# Shaping a minibinder against a Pseudoalteromonas phosphatase domain

The target was the tyrosine specific protein phosphatases domain-containing protein from Pseudoalteromonas.

Target sequence: MTTHPFCKLETGKGATFVVTPCPGTQGVALFSSIKQLKEQGVSAVLTIMSDQELIQSGACDLEAVCESTQVKWLQLSVPSGSSLDDEFQSIVQNQIPNIMAAISGGKVIAIHSKGGSGRTRFVIGLLLVELGMSKEEAGMLVKSVSGPSSHLSY

Starting binder: MKPLFEVKISIEAKDPEKQEKLKRLLEKAFKKAQQNEEAAKKMAENSSMMLADDPSVLGFRIELRKLKQ

A model of the two together, with the target as the first chain:
């Protein structure tokens, strides 16, 4: 059986981040990908993708699938193909309170982007600080889990 | 913007609220992909798997019809 790839990051602050490529893009159908993540304890999915990127990935039904499987879904809609520029960072900063509220009580959160852009690492770093970690500790933890960027690209 | 596909979704489920919400979410998703044939086909396959797996869903139909000149 083909499994959707992931890497777990234990935060030490009561949450676990499941770092993963976009569901439905790694040889496992989207519905099956979400079920497999839920088997890992995932209760919420944070999608760092524009609608255009979701269309290109064939993953526009992520919201419906999460609803069907009783997994909370949030979209951080960022411009297609965006770098970690000022616009991207502003969008993320403005949404941090909403993300934190949405994952409150949710202990295992899957976080993905389209892949290969570093967006997931940037957002994880910000969330770790919001959970009470220093910027230095958060940066080190993100680097220790991510390793070379190929870990998430497959 | 002219769609490339017409989608018809019908869902019969034990709970009318679940029925309405799933239909609404799927219609929203297909509207986003209405200009991309490959994405729409992938979504129809995946959504059918989702609905077929749900014991509270009594019946469903997802029909894609390509619209041409």
């Amino acid at each position: 059986m083909t499994t959707h790839p992931f890497c777990k990051l234990e935060t030490g602050k009561g949450a676990t981040f499941v770092v993963t490529p976009c569901p439905g893009t790694q040889g496992v159908a989207l519905f099956s990908s979400i079920k497999q993540l839920k088997e890992q304890g995932v209760s919420a999915v944070l999608t760092i993708m524009s609608d255009q990127e979701l269309i290109q990935s064939g993953a526009c039904d992520l919201e419906a699938v999460c609803e069907s499987t009783q997994v909370k879904w949030l979209q951080l809609s960022v411009p297609s193909g965006s770098s970690l520029d000022d616009e991207f960072q502003s969008i993320v900063q403005n949404q941090i309170p909403n993300i934190m509220a949405a994952i409150s009580g949710g202990k295992v959160i899957a976080i993905h982007s389209k892949g290969g852009s570093g967006r997931t690492r940037f957002v994880i770093g910000l969330l770790l600080v919001e959970l009470g970690m220093s910027k230095e500790e958060a940066g080190m933890l993100v680097k220790s889990v991510s390793g070379p960027s190929s870990h998430l690209s497959y | 913007m002219k769609p490339l596909f017409e989608v018809k979704i019908s869902i019969e489920a034990k709970d009318p609220e679940k029925q309405e919400k799933l239909k609404r979410l799927l219609e929203k998703a297909f509207k986003k992909a209405q200009q991309n044939e490959e994405a729409a086909k992938k979504m129809a396959e995946n959504s059918s798997m989702m609905l077929a797996d749900d014991p509270s869903v009594l019946g469903f139909r997802i029909e894609l019809r390509k619209l041409k000149q």

Nothing was measured in the lab; every structure and outcome here is a computed prediction.

## Step 1: A29V, S47H

Bearing A29V and S47H, the binder was predicted to bind far less strongly, and no reliable pose emerged. Its A29, in helix 1, had rested against target C60 and D61, while its S47, in helix 2, had hydrogen-bonded to that aspartate. Either larger side chain may have crowded this loop.

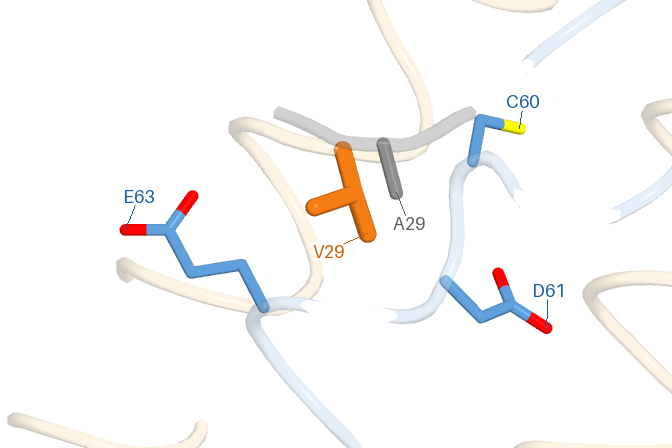
A29V beside target C60, D61 and E63, with the old side chain gray, the new one orange and target residues blue. Only one of the repeated predictions is pictured each time, with dashes for its possible hydrogen bonds; only those that persist from model to model count as bonds in the text.

## Step 2: M43I, D53N

According to the prediction, M43I and D53N in helix 2 made the binder better at holding the target. The isoleucine covered target C60 and D61 as methionine had. The asparagine stayed on target F31 but gave up the salt bridge to target K35. Binder N46 and S47 gained hydrogen bonds involving backbone atoms, with target G58 and D61 respectively, although packing on target I55 thinned and binder K42 lost a hydrogen bond. A closer fit to the loop may have outweighed those losses. This pair became the incumbent.

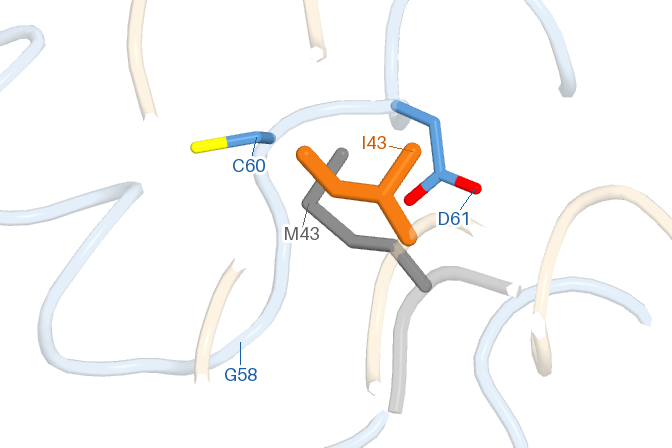
M43I with target G58, C60 and D61.

## Step 3: K28N, D54N

For K28N with D54N, the predicted call was reduced binding. The short, neutral asparagine in helix 1 lost lysine's salt bridge to target E63, a plausible cost. Binder N54, in the loop after helix 2, kept its hydrogen bond to target S68, though without the charge.

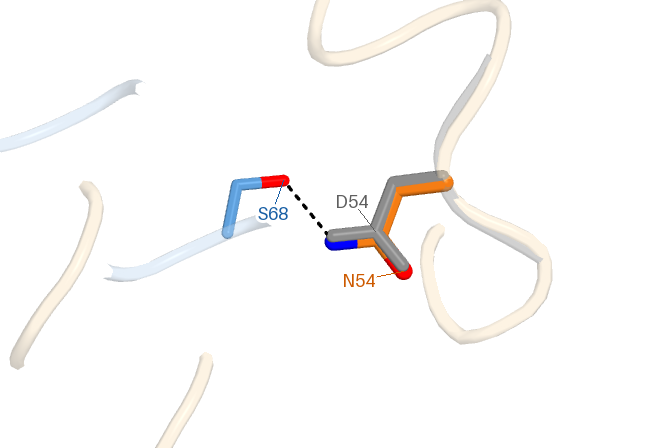
D54N with target S68.

## Step 4: A29E, I43T, M49R, D54E

With A29E, I43T, M49R and D54E, modelled binding fell sharply and the placement became uncertain. The glutamate at binder position 29 would have faced target D61, like charge against like. Threonine and arginine also replaced hydrophobic side chains that had lain on target C60 and F31, so there were several suspects.

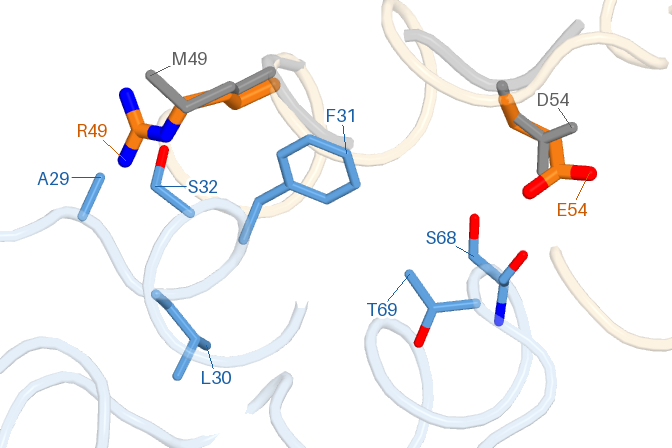
M49R and D54E laid onto the incumbent's pose, near target A29, F31 and S68.

## Step 5: K28R, D54H

K28R and D54H left the binder much worse at holding the target, by the prediction. Arginine preserved the salt bridge to target E63, while histidine leaned on target S68 without aspartate's hydrogen bond. That modest change hardly explained so large a drop.

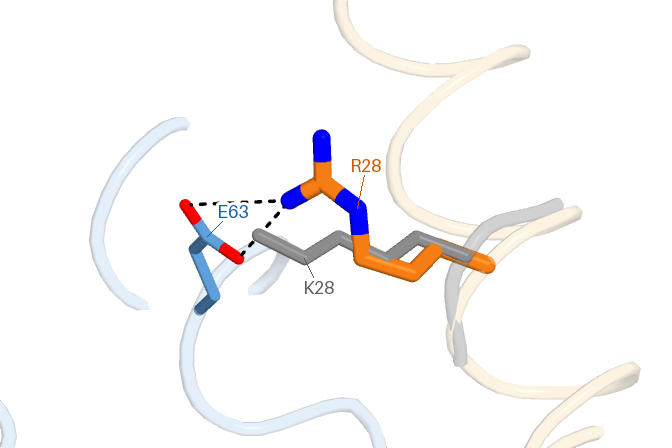
K28R with target E63.

## Step 6: I43M, N53D, D54L, S56N

Next came I43M, N53D, D54L and S56N, and the predicted verdict was weaker binding. The first two undid step 2, restoring the salt bridge to target K35, and binder S47 reverted from a backbone to a side-chain hydrogen bond with target D61. Leucine could only pack against target S68, and binder position 56 stayed off the interface.

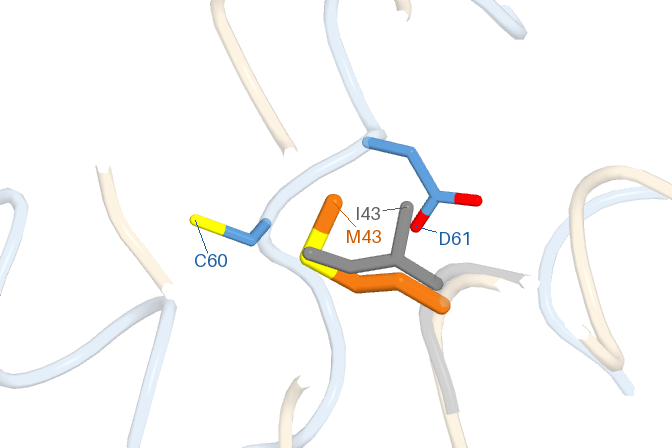
I43M with target C60 and D61.

## Step 7: K28R, A39G

Carrying K28R and A39G, the binder was expected to bind far more weakly. Arginine again paired with target E63, and glycine removed only a glancing contact with target I55. Glycine may have loosened helix 2, but arginine had now featured in two large drops despite its intact salt bridge.

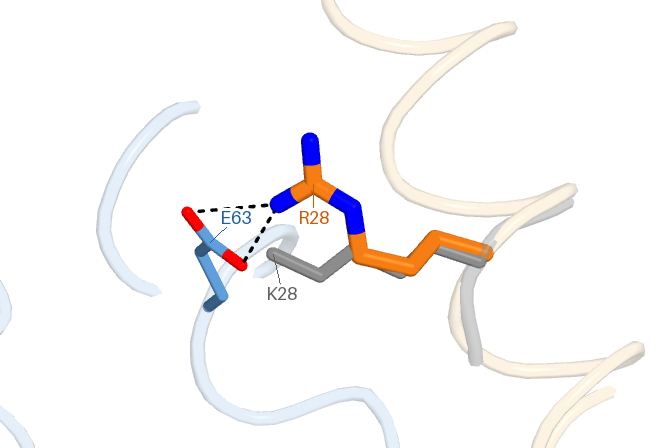
K28R beside target E63.

## Step 8: L26F, D54Y

In the prediction, L26F and D54Y made the binder's hold much poorer. Phenylalanine in helix 1 still met target A64, and tyrosine traded the hydrogen bond to target S68 for packing. Binder A29 slipped off target C60, and binder S47 lost its backbone bond to target D61, suggesting that the bulky rings disturbed the fit.

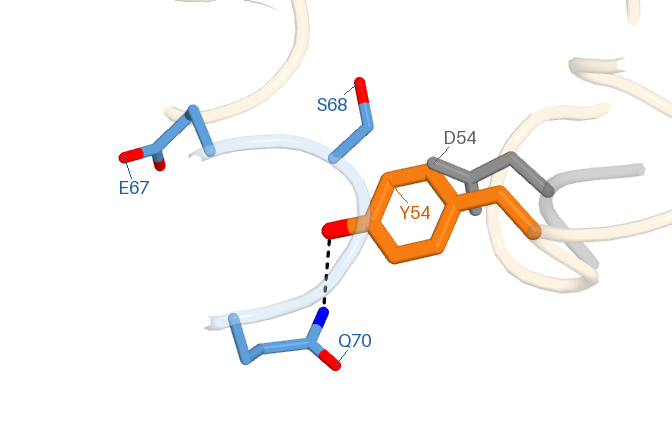
D54Y with target E67, S68 and Q70.

## Step 9: L4A, K32M, A44V, M49H

For L4A, K32M, A44V and M49H, the computed call was enhanced binding. Binder K32, in helix 1, had formed a salt bridge with target D51. Methionine gave that up but spread across target D51, L54, I55 and C60, a largely nonpolar patch suited to a flexible hydrophobic chain. Binder H49 kept target F31 and let go of target A29, while binder positions 4 and 44 made no lasting contact. Methionine offered the readiest explanation, though it was not tested alone. All four swaps entered the incumbent.

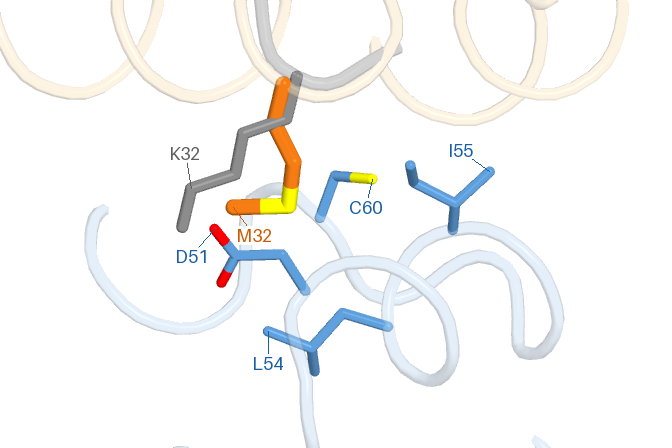
K32M with target D51, L54, I55 and C60.

## Step 10: L25M, L26T

Bearing L25M and L26T, the binder had essentially unchanged predicted strength. Methionine covered target E63, A64 and E67 as leucine had, while threonine only grazed target A64. This stretch of helix 1 seemed tolerant, even with some contact to target D61 lost elsewhere. The incumbent stayed.

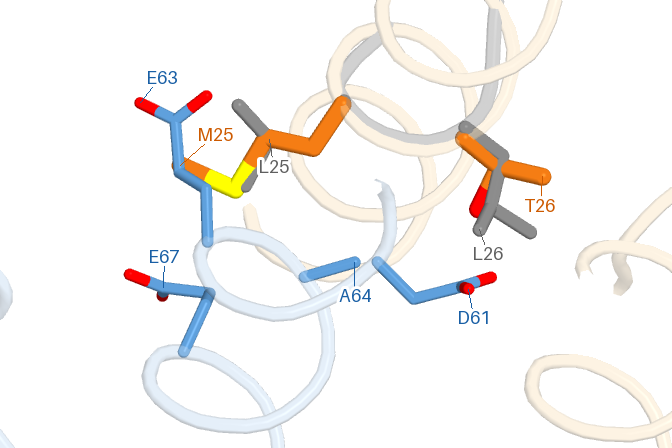
L25M and L26T with target E63, A64 and E67.

## Step 11: A39G, N46Y

According to the model, A39G and N46Y made the binder far worse at holding the target, with no dependable pose. Binder N46 had packed against target L30 and hydrogen-bonded to target D61 and the G58 backbone. Tyrosine was probably too large to reproduce that arrangement, although the glycine had also appeared in the steep decline of step 7.

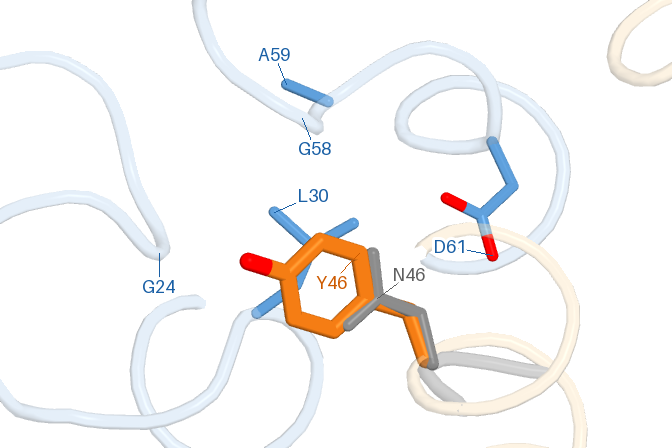
N46Y laid onto the incumbent's pose, near target L30, G58 and D61.

## Step 12: L22A, M32K, I43S, N53D

The combination of L22A, M32K, I43S and N53D drew a prediction of reduced binding. Alanine in helix 1 no longer reached target E67 and S68, and lysine withdrew from target L54, I55 and C60. Salt bridges to target D51 and K35 returned, and serine hydrogen-bonded to target D61. These polar gains apparently could not repay the lost packing and the hydrogen bonds lost at binder S47 and D54.

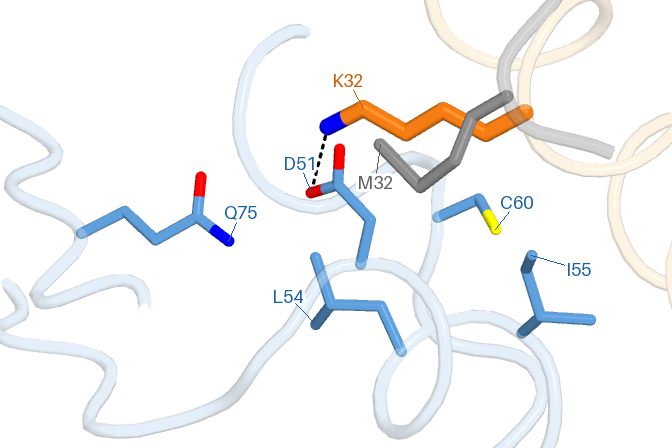
M32K with target D51, L54, I55 and C60.

## Step 13: K21H, M50V

With K21H and M50V, the binder was modelled as binding less strongly. Histidine in helix 1 lost the salt bridge to target E67. Valine in helix 2 kept target F31 and V65 but fell short of target A64 and S68, and binder D54 lost its bond to that serine. Both positions may have needed the longer reach.

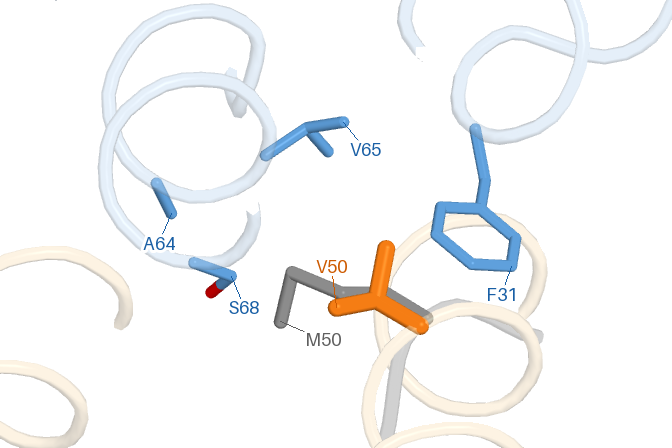
M50V with target F31, A64, V65 and S68.

## Step 14: L25M, A29I, A39L, D54P

L25M, A29I, A39L and D54P greatly weakened the predicted hold and left the pose unresolved. The methionine had been tolerated in step 10. Isoleucine again put bulk against target C60 and D61, leucine enlarged the side chain facing target I55, and proline removed the group that bonded to target S68.

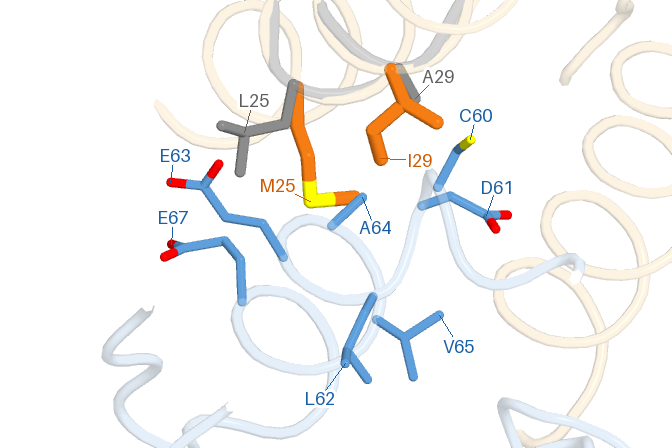
L25M and A29I laid onto the incumbent's pose, near target C60, D61, E63, A64 and E67.

## Step 15: K42Q, N53M

For K42Q and N53M, the predicted call was little or no change. Glutamine lay on target G58 as lysine had, and methionine replaced asparagine on target F31. Both contacts seemed to depend more on packing than on a particular polar group. Neither swap was kept.

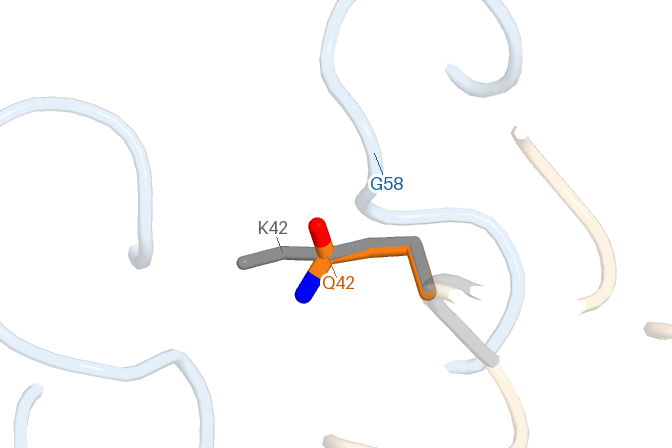
K42Q with target G58.

## Step 16: M32K, S47F, H49M, D54N

Bearing M32K, S47F, H49M and D54N, the binder was computed to bind much less strongly. Lysine regained its salt bridge to target D51 but left target L54 and C60, while methionine recovered target A29. Phenylalanine and asparagine merely brushed target D61 and S68, with both hydrogen bonds gone. Binder L26 and M50 also came away from target A64, perhaps because the ring wedged the surfaces apart.

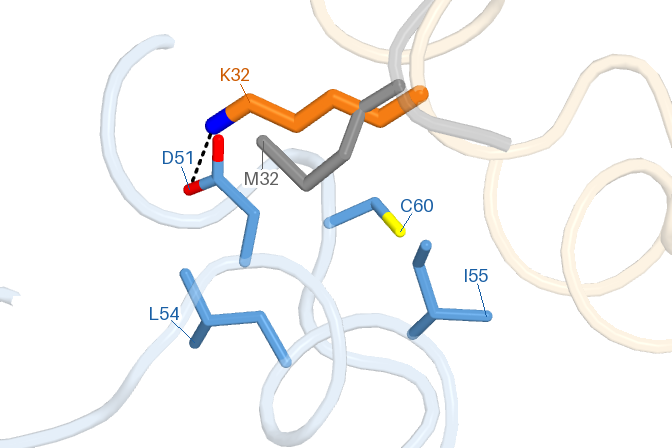
M32K beside target D51, L54, I55 and C60.

## Step 17: A29I, N46T, S47D, D54L

According to the prediction, A29I, N46T, S47D and D54L left the binder far worse at holding the target, without a credible pose. Three swaps converged on target D61: isoleucine added bulk, threonine removed a hydrogen-bonding amide, and aspartate brought a like charge. Leucine could not hydrogen-bond to target S68 either.

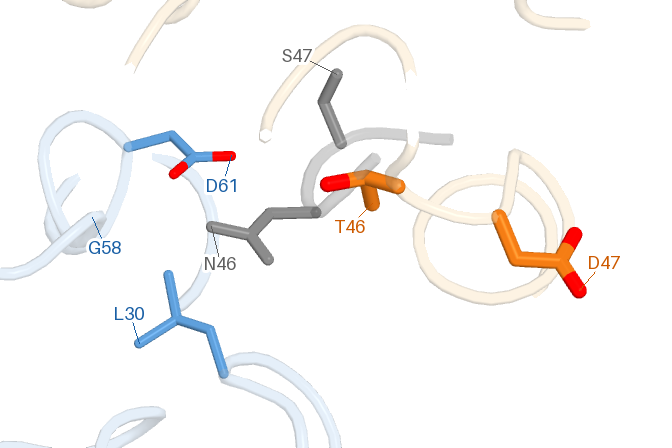
N46T and S47D laid onto the incumbent's pose, near target L30, G58 and D61.

## What the predictions favor

The best design was the incumbent from step 9, carrying L4A, K32M, M43I, A44V, M49H and D53N. Its interface was confidently modelled, and its predicted binding was far better than the starting binder's.

Final binder: MKPAFEVKISIEAKDPEKQEKLKRLLEKAFKMAQQNEEAAKKIVENSSHMLANDPSVLGFRIELRKLKQ

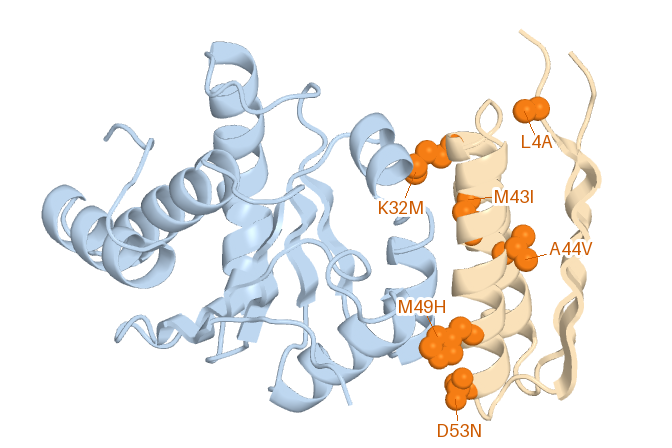
The final complex, with the target pale blue, the binder pale orange and side chains changed from the start as orange spheres.

Since swaps always came in groups, the preferences at single positions remained inferences. Around target C60 and D61, the predictions favored a close fit: small A29 and S47 on the binder, hydrophobic I43, and the hydrogen-bonding amide of N46. Every variant that enlarged binder position 29 or replaced 46 or 47 fared far worse, which argued against bulk or negative charge there.

On either side, they favored long hydrophobic side chains: binder M32 over target L54 and I55, binder M50 between target F31 and S68, and binder L22 against target E67 and S68. Binder K21 and K28 suited target E67 and E63, whereas salt bridges to target D51 and K35 appeared dispensable. Binder D54 was best left facing target S68, as every variant replacing it lost ground, and the same caution applied to arginine at binder position 28 and glycine at 39. Binder positions 25, 26, 42 and 53 accepted some substitution, though the variants with aspartate at 53 or phenylalanine at 26 were predicted to bind more weakly.